A phenylalanine, the only aromatic residue in the site, sat on a helix among isoleucines, lysines and acidic side chains. It belonged to the target, the receiver domain of a putative signal transduction response regulator from Nitrososphaeria. The binder was an antibody Fv.

Target sequence: MRLDSVLSDQTKNTSSNNNQNRLMIVDDETDLLFVYKKALELTGMEIFTFDSPDLAFKEFIENSEKYSLLLTDMRMPSMNGYELINKVKAIRPEIKIILISAYNITQDEINRNLDPTSKIDGLICKPIGLERLREIINECLIMNN

Starting Fv: VH: QVQLQESGAELVRPGASVKLSCKASGYNFTNSYTNWVKQRPGQGLEWIGNIYAKNGTTNYNQKFKDKATLTVDKSSNTAYIQLSSPTSEDSAVYYCTRGGSILQYWGQGTTLTVSA VL: DIQLTQSPALMSASPGEKVTMTCSASSSVNSIYWYQQKPRSSPKPWIYLTDYLGSGVPARFSGSGSGTSYSLTISSMEAEDAATYYCQQGDIYTSTFGGGTKLELK

Predicted starting complex, target first:
């Protein structure tokens, strides 16, 4: 089990004061989670990382209102990224979703694996540069229409 | 902390339109769905519908489509349900909730009594 | 429209007994949610997505099922578990509840 505390000091003043900007990152590769967390600390968001999608979902049940965005890897043991997205969207359909994959995912694969009401806001194919990752996350959150 | 504070109990005559309110706090109301659920005395729960506060998009249970009108006031973080032409069948507790598939947070309920 | 049928409508159990109640769907659903309601209180989310316990829900509760057949189980009844339990399914477009199972302490 891996549990991260609030790492980033939220010094960036955003319009989301009543609904804290908190990012959930899920990937079974612990070293990669560390890299993502370091790279994203500069966004001013609270960054919570999980190497277990089951533990991530349990945290989400308890604190669903606090999360603005889920960043999940596609392949994980026990529960893949599609399954996690479907579960999270069942609780909060408005949450922003970024899916990370080792290959280009087709719309047909998405249609087969995601519930009709589960839309994703970004799809990233690995490898991704950390600066580009920050840009995509910021764009996703800014376009919170 | 998430809170949904509903308006107080109402007693109305048949046919007199009534509007119940639900004030939300502790979350991003504008970017959320607010649901309404009916529970008649001693009976189960019926989902009435929901409204997405940002743009006012509504989804209704077909049973309630001609009975209930859902609205929001984003500036006050308040959701409303208006019941047209109430009858004794509309006497119930009305809950507002925040949630998607699961209705995760619930108000305390408003008792509506439609008298003869 | 998907109809949910809960059985039994009413049941009793003594402290320590295993309790199982069911929720049947008229056609296949992806998941069921469970709510606990005590008198004069709002329903509380109890079990998410068939088998994930809600916050503060005792570990003696569990959920299971797939397709059209779902259940809620209490491994060992306690007095505080006496309540009405509702199953529910749906999404932002439509939602339906079962009729409820009232669980009384014997």
């Amino acid at each position: 089990m891996r549990l991260d505390s609030v790492l980033s000091d939220q010094t960036k003043n955003t319009s989301s004061n009543n609904n804290q900007n908190r990012l959930m990152i899920v990937d079974d590769e612990t070293d990669l989670l560390f890299v993502y967390k370091k790279a994203l600390e500069l966004t001013g968001m609270e960054i919570f990382t999980f190497d277990s999608p089951d533990l991530a979902f349990k945290e989400f049940i308890e604190n669903s209102e606090k999360y603005s965005l889920l960043l999940t890897d596609m392949r994980m043991p026990s529960m893949n990224g599609y399954e996690l997205i479907n579960k999270v969207k069942a609780i909060r359909p408005e949450i922003k979703i970024i899916l990370i994959s080792a290959y280009n995912i087709t719309q047909d694969e998405i249609n087969r694996n995601l519930d009709p009401t589960s839309k994703i806001d970004g799809l990233i194919c690995k490898p991704i540069g950390l600066e580009r990752l920050r840009e995509i996350i910021n764009e996703c959150l800014i376009m919170n229409n | 902390q998430v809170q949904l504070q509903e308006s107080g109990a109402e007693l109305v005559r048949p046919g007199a339109s009534v509007k119940l309110s639900c004030k939300a706090s502790g979350y991003n109301f504008t970017n959320s769905y607010t649901n309404w659920v009916k529970q008649r005395p001693g009976q189960g729960l019926e989902w009435i519908g929901n409204i997405y506060a940002k743009n006012g998009t509504t989804n209704y249970n077909q049973k309630f489509k001609d009975k209930a009108t859902l609205t929001v006031d984003k500036s006050s973080n308040t959701a409303y349900i208006q019941l047209s032409s109430p009858t004794s069948e509309d006497s119930a507790v009305y809950y507002c909730t925040r949630g998607g598939s699961i209705l995760q947070y619930w108000g305390q309920g408003t008792t509506l009594t439609v008298s003869a | 429209d998907i109809q949910l049928t809960q059985s039994p409508a009413l049941m009793s159990a003594s402290p320590g007994e295993k309790v199982t109640m069911t929720c049947s769907a008229s056609s296949s659903v992806n998941s069921i949610y469970w709510y606990q309601q005590k008198p004069r209180s709002s329903p509380k989310p109890w079990i998410y997505l068939t088998d994930y316990l809600g916050s503060g829900v005792p570990a003696r509760f569990s959920g299971s099922g797939s397709g059209t057949s779902y259940s809620l189980t209490i491994s060992s009844m306690e007095a505080e578990d006496a309540a009405t339990y509702y199953c529910q399914q749906g999404d932002i477009y439509t939602s339906t509840f079962g009729g409820g199972t009232k669980l009384e302490l014997k």

All structures here were computed, as was each rise or fall in binding, and none was checked by experiment. Numbering runs sequentially along each chain, without an antibody scheme. Each step made one or more swaps in the template, meaning the best design so far.

The first step was heavy-chain Ser32→Gly in CDR-H1, where the serine only grazed target Glu94. The variant outperformed the starting design in silico and became the template. Glycine grazed Glu94 too, while heavy-chain Arg98 stopped packing against target Glu65 and Arg92. These contacts did not explain the gain, though glycine may have let the loop settle more comfortably.

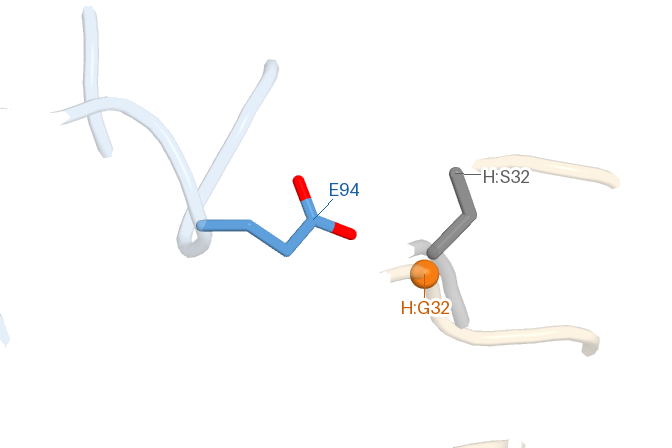
Heavy-chain Ser32→Gly beside target Glu94, with the old side chain in gray, the new in orange and target residues in blue. Each close-up shows one of several predicted models, with close polar atoms joined by dashes; some don't hold up in repeat predictions, and the text doesn't count them.

Next came heavy-chain Ser101→His and Tyr105→Lys, both in CDR-H3. The serine had rested on target Ala90 and shared a backbone hydrogen bond with it, and the tyrosine had lain against target Glu65. In silico the pair underperformed, and it was dropped. Histidine kept the serine's contacts, but lysine found no steady partner. Either the lost ring contact or the histidine's bulk could have been responsible.

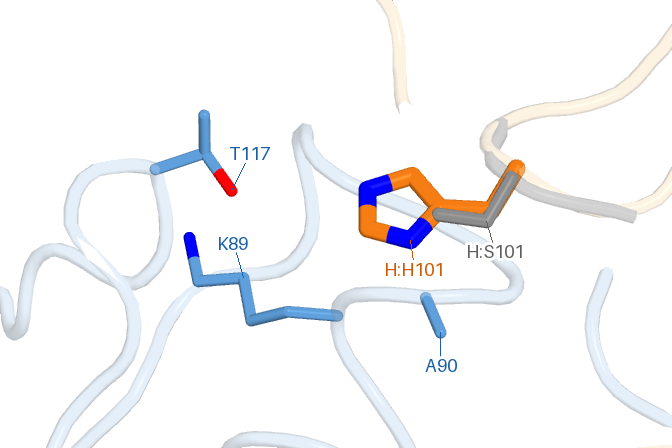
Heavy-chain Ser101→His with target Lys89, Ala90 and Thr117.

The third step combined heavy-chain Lys54→Arg in CDR-H2, heavy-chain Ile102→Met in CDR-H3 and light-chain Leu49→Val in CDR-L2. On the target, the lysine had bonded to the backbone of Asn145, the isoleucine had touched Ile91, and the leucine had met Phe57 and Lys87. This design far outperformed the template in silico, and all three swaps were carried forward.

Arginine merely brushed the target's tail, methionine made a backbone hydrogen bond with target Ala90, and valine kept the leucine's partners. Heavy-chain Gln104 also reached target Ile91, and light-chain Asn30 bonded to target Asp115. The Fv may have seated more closely, but this step alone could not assign the credit.

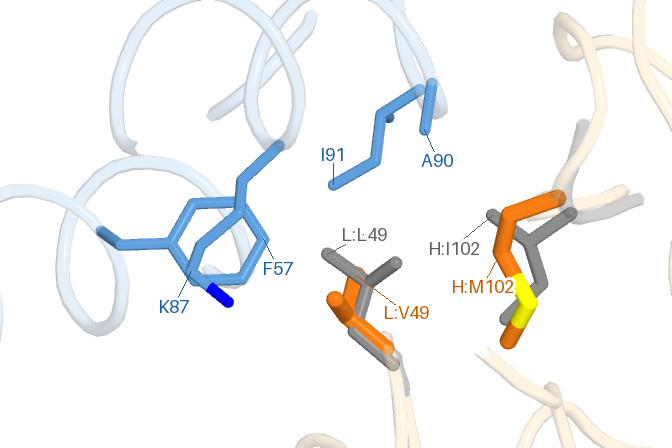
Light-chain Leu49→Val and heavy-chain Ile102→Met with target Phe57, Lys87, Ala90 and Ile91.

Light-chain Tyr48→Thr altered a framework residue that lay across target Ile61 and Ile91. It underperformed in silico, so tyrosine stayed. Threonine touched target Phe57 and Ile61 but not Ile91, which also lost its contact with heavy-chain Gln104. A broad ring probably covered the two isoleucines better than a short side chain could.

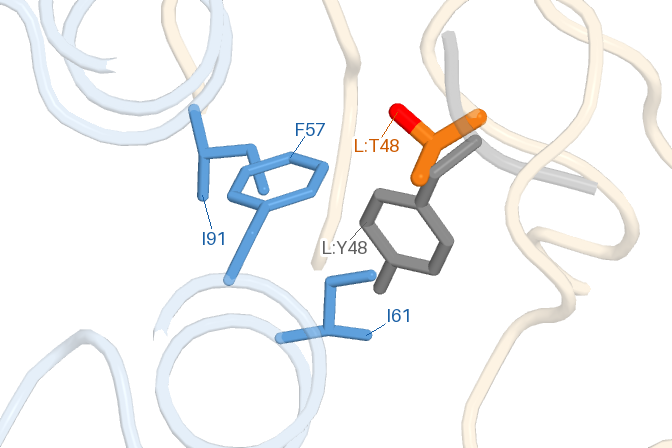
Light-chain Tyr48→Thr with target Phe57, Ile61 and Ile91.

In CDR-H1, heavy-chain Tyr27→Ser replaced a ring that leaned on target Glu65. The variant underperformed in silico by a wide margin and was discarded. Serine still touched Glu65, and new contacts joined heavy-chain Asn28 to Glu65 and heavy-chain Tyr52 to target Glu94. However, heavy-chain Arg98 lost its salt bridge to Glu94, and heavy-chain Gln104 left target Ile91. The ring may therefore have helped position neighbouring side chains.

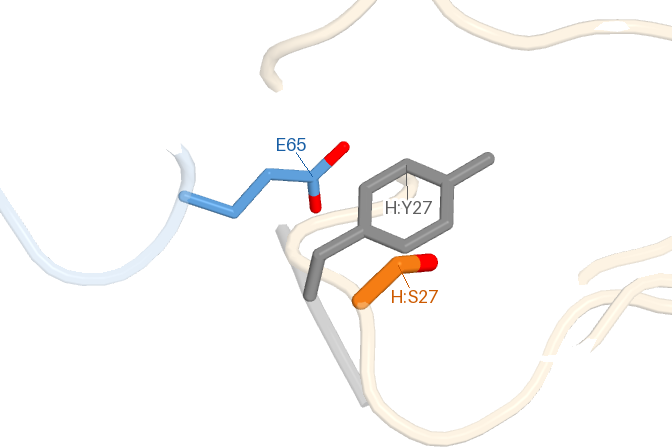
Heavy-chain Tyr27→Ser with target Glu65.

The sixth step, light-chain Tyr33→Ile in CDR-L1, changed a residue that only skimmed target Ala90. The result was level with the template in silico and was not adopted. Isoleucine made no lasting contact. Heavy-chain Met102 gained packing on target Ala90 and light-chain Ile92 on target Thr117, while heavy-chain Tyr105 slipped from target Glu65. The ring's faint contact apparently mattered little.

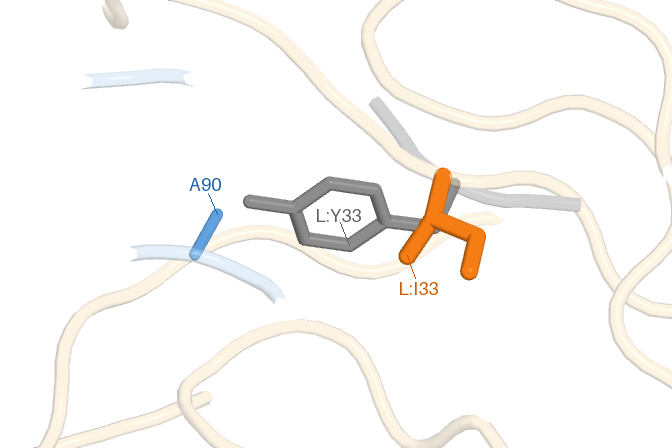
Light-chain Tyr33→Ile with target Ala90.

Heavy-chain Tyr27→Arg then put a positive charge in place of the ring against target Glu65. It underperformed in silico, leaving the template unchanged. The new arginine held no steady contact, and although heavy-chain Asn28 bonded to the Glu65 backbone, heavy-chain Arg98 lost its salt bridges to target Glu65 and Glu94. Both replacements of this tyrosine had thus disturbed Arg98, suggesting a supporting role that a complementary charge could not fill.

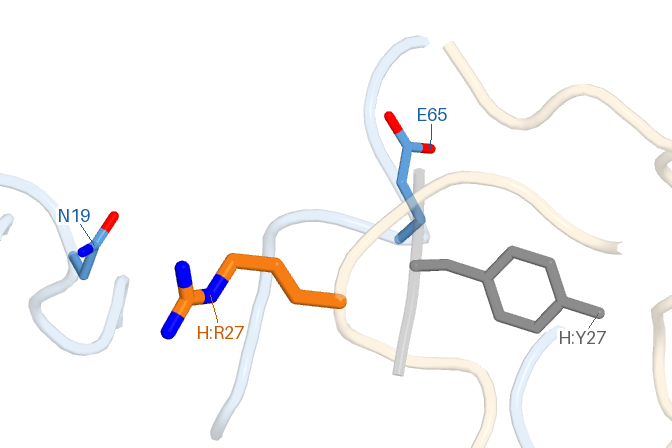
Heavy-chain Tyr27→Arg with target Asn19 and Glu65.

The eighth step paired light-chain Ser55→Pro in CDR-L2 with light-chain Tyr93→Arg in CDR-L3. The serine had hydrogen-bonded to target Glu62, and the tyrosine had rested on target Thr117. Together they outperformed the template in silico, and both were kept. Proline traded the hydrogen bond for packing against target Ile61 and Glu62. Arginine stayed on Thr117, joined by light-chain Ile92, while heavy-chain Tyr105 eased off target Glu65. Extra nonpolar cover for Ile61 was a plausible benefit, though neither swap was tested alone.

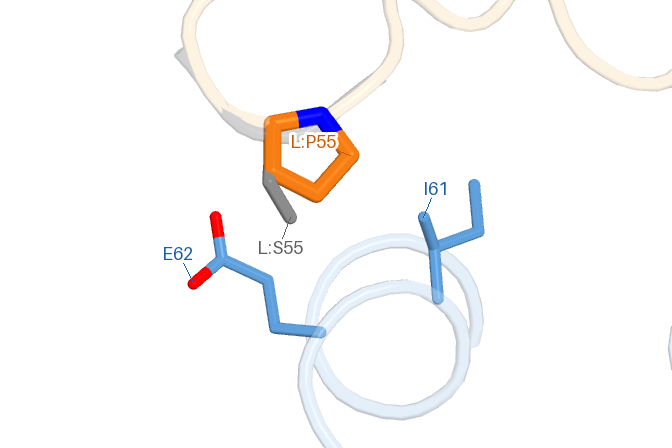
Light-chain Ser55→Pro with target Ile61 and Glu62.

Heavy-chain Ser101→Ala and Met102→Ile followed, along with light-chain Pro55→Ser. Both heavy-chain residues had bonded to the backbone of target Ala90, the methionine had also touched target Ile91, and the proline had covered target Ile61 and Glu62. In silico the trio made no clear difference, and the template stood. Both new heavy-chain residues packed against Ala90 and kept their backbone bonds, while serine regained its bond to Glu62. Main-chain bonding probably made these CDR-H3 positions tolerant, although opposing effects could have cancelled.

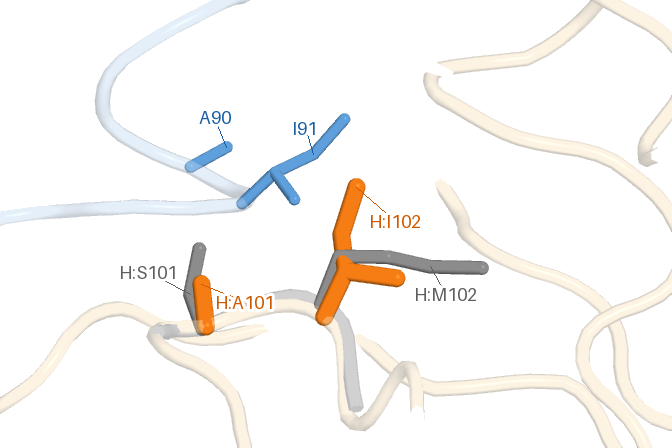
Heavy-chain Met102→Ile and Ser101→Ala with target Ala90 and Ile91.

The tenth step brought together heavy-chain Asn31→Ala in CDR-H1, heavy-chain Arg98→Gln in CDR-H3 and light-chain Tyr52→His in CDR-L2. On the target, the asparagine had touched Glu94, and the arginine had bridged Glu65 and Glu94 while sitting near the like-charged Arg92. The tyrosine had bonded to target Asp54 and spread over Phe57, Lys58, Ile61 and Lys87. The combination underperformed in silico and was set aside.

Alanine still touched Glu94, glutamine exchanged the salt bridges for a hydrogen bond to Arg92, and histidine only packed against Phe57 and bonded to Lys87. Lost charge pairing, reduced aromatic cover, or both probably outweighed any relief from repulsion.

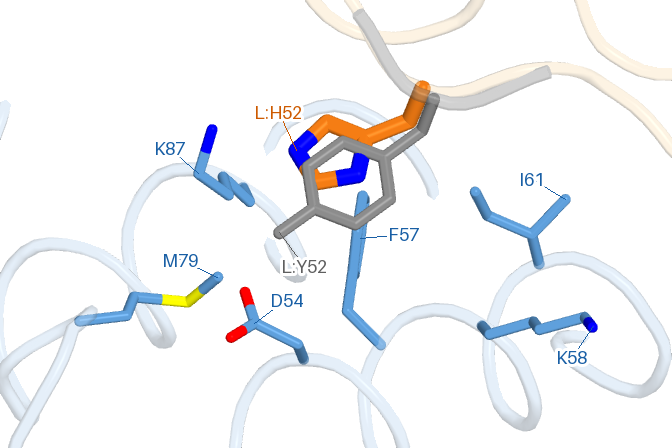
Light-chain Tyr52→His with target Asp54, Phe57, Lys58, Ile61 and Lys87.

Within CDR-H3, heavy-chain Gly100→Tyr was tried with Gln104→Ile. The glycine had made backbone hydrogen bonds with target Ala90 and Ile91. The glutamine had bonded to target Ser64 and the Ile61 backbone while touching Ile91. This variant underperformed heavily in silico and was rejected. Tyrosine reached target Ala90, Pro93 and Thr117, but the glycine's backbone bonds vanished, as did that of heavy-chain Met102. Isoleucine retained only the Ile91 contact. The new contacts seemingly could not repay the broken hydrogen bonds.

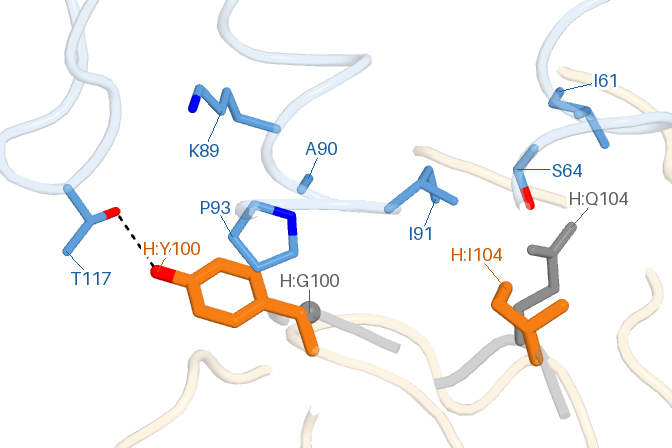
Heavy-chain Gly100→Tyr and Gln104→Ile with target Ile61, Ser64, Ala90, Ile91, Pro93 and Thr117.

The twelfth step made heavy-chain Arg54→Gly and Asn55→Tyr in CDR-H2. The arginine had brushed target Asn144 and Asn145, and the asparagine had lacked a steady partner. The variant roughly tied with the template in silico and was not kept. Glycine made no stable contact, whereas tyrosine lay against Asn145 and bonded to its backbone. Chain ends are often mobile, so contacts there may have been worth little.

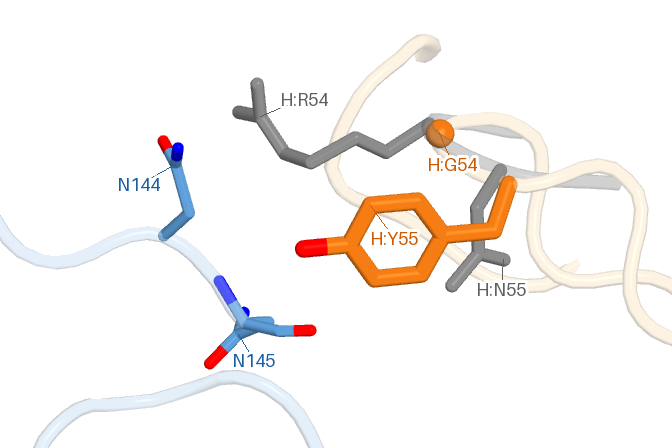
Heavy-chain Asn55→Tyr and Arg54→Gly with target Asn144 and Asn145.

Heavy-chain Gly99→Leu in CDR-H3 came next, with light-chain Val49→Ile in CDR-L2 and Ile92→Met in CDR-L3. On the target, the glycine had skimmed Ile91 and Pro93, the valine had met Phe57 and Lys87, and the isoleucine had touched Pro93 and Thr117. In silico the design underperformed severely, and it was dropped. It could not be placed reliably on the target, so no new contacts could be read. Crowding was one possible cause, but no single swap could be blamed.

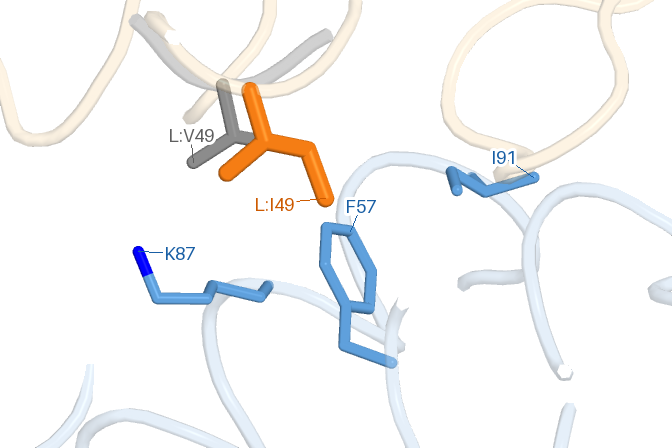
Light-chain Val49→Ile, laid onto the template's pose, with target Phe57, Lys87 and Ile91.

The fourteenth step made heavy-chain Gly100→Tyr alone, at the glycine bonded to the backbone of target Ala90 and Ile91. It greatly underperformed in silico, and glycine remained. Tyrosine again packed against target Ala90 and Pro93 and bonded to Thr117, and again the backbone bonds from heavy-chain positions 100 and 102 disappeared. This swap was enough for a large predicted loss, probably because the ring kept the two main chains apart.

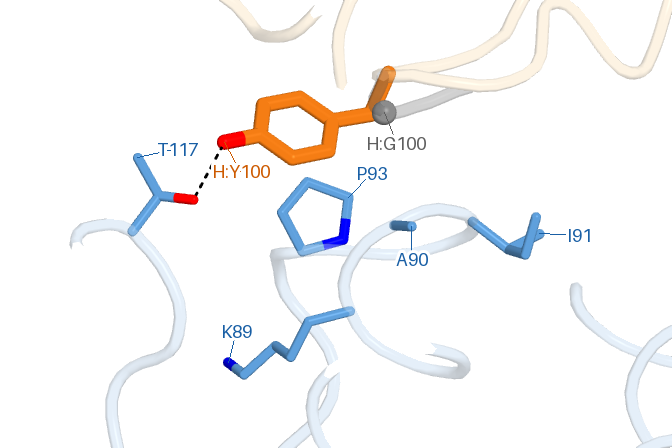
Heavy-chain Gly100→Tyr with target Ala90, Ile91, Pro93 and Thr117.

Light-chain Val49→Leu restored the starting residue where valine met target Phe57 and Lys87. The reversal underperformed in silico, so valine was retained. Leucine had the same partners, but heavy-chain Gln104 lost target Ile91, light-chain Asn30 lost target Asp115, and light-chain Tyr33 lost target Ala90. The first two contacts had appeared in the third step. Valine thus likely supplied part of that gain, its smaller size letting other residues approach.

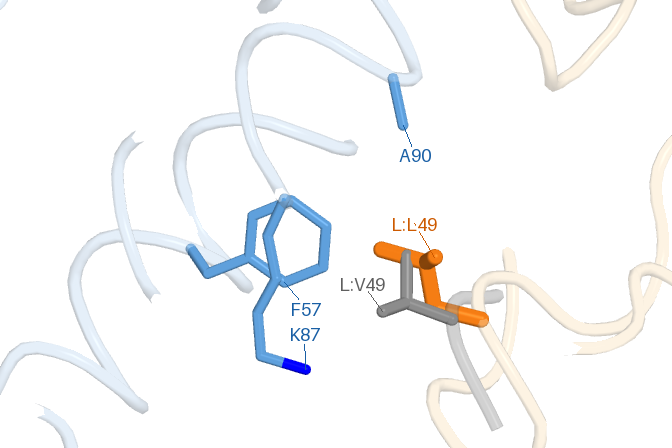
Light-chain Val49→Leu with target Phe57, Lys87 and Ala90.

Heavy-chain Tyr105→Arg changed a CDR-H3 residue that by then only grazed target Ser64 and Glu65. It performed about the same in silico, and the template was kept. Arginine found no steady partner, suggesting that this position contributed little. In hindsight, that cast some suspicion on the histidine of the second step, although both the template and the replacement had differed there.

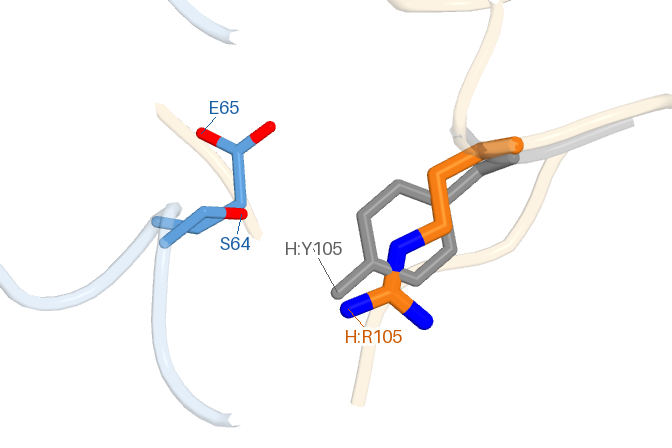
Heavy-chain Tyr105→Arg with target Ser64 and Glu65.

The best design was the one from the eighth step, which far outperformed the start in silico and had a confidently predicted interface. It carried heavy-chain Ser32→Gly, Lys54→Arg and Ile102→Met, with light-chain Leu49→Val, Ser55→Pro and Tyr93→Arg.

Final Fv: VH: QVQLQESGAELVRPGASVKLSCKASGYNFTNGYTNWVKQRPGQGLEWIGNIYARNGTTNYNQKFKDKATLTVDKSSNTAYIQLSSPTSEDSAVYYCTRGGSMLQYWGQGTTLTVSA VL: DIQLTQSPALMSASPGEKVTMTCSASSSVNSIYWYQQKPRSSPKPWIYVTDYLGPGVPARFSGSGSGTSYSLTISSMEAEDAATYYCQQGDIRTSTFGGGTKLELK

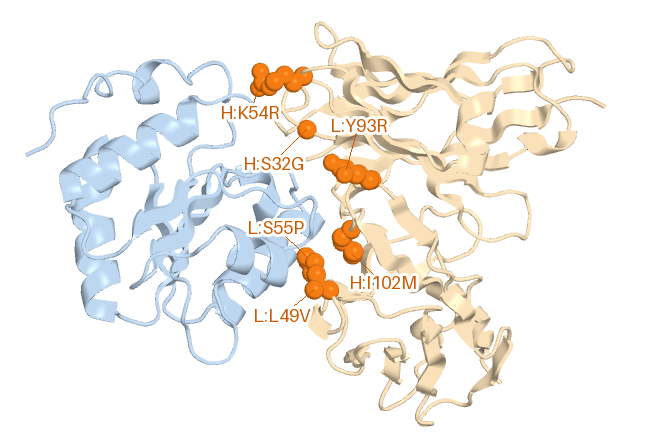
The whole final complex, with the target pale blue, the binder pale orange and side chains that differ from the start as orange spheres.

Overall, the predictions favored a CDR-H3 whose backbone at heavy-chain positions 100 to 102 bonded to target Ala90 and Ile91, with glycine at 100 and a polar Gln104 reaching target Ser64. Over target Phe57, Ile61 and Ile91, they favored light-chain tyrosine at 48 and compact valine at 49 and, less certainly, tyrosine at 52 and proline at 55. Near target Glu65 and Glu94, they favored heavy-chain Tyr27 and Gly32, with Arg98 apparently supplying the charge pairing. Heavy-chain positions 54, 55 and 105 and light-chain position 33 seemed more forgiving. The changes to avoid were bulk at heavy-chain 100 and possibly 99, a larger residue at light-chain 49, and loss of the rings at heavy-chain 27 or light-chain 48.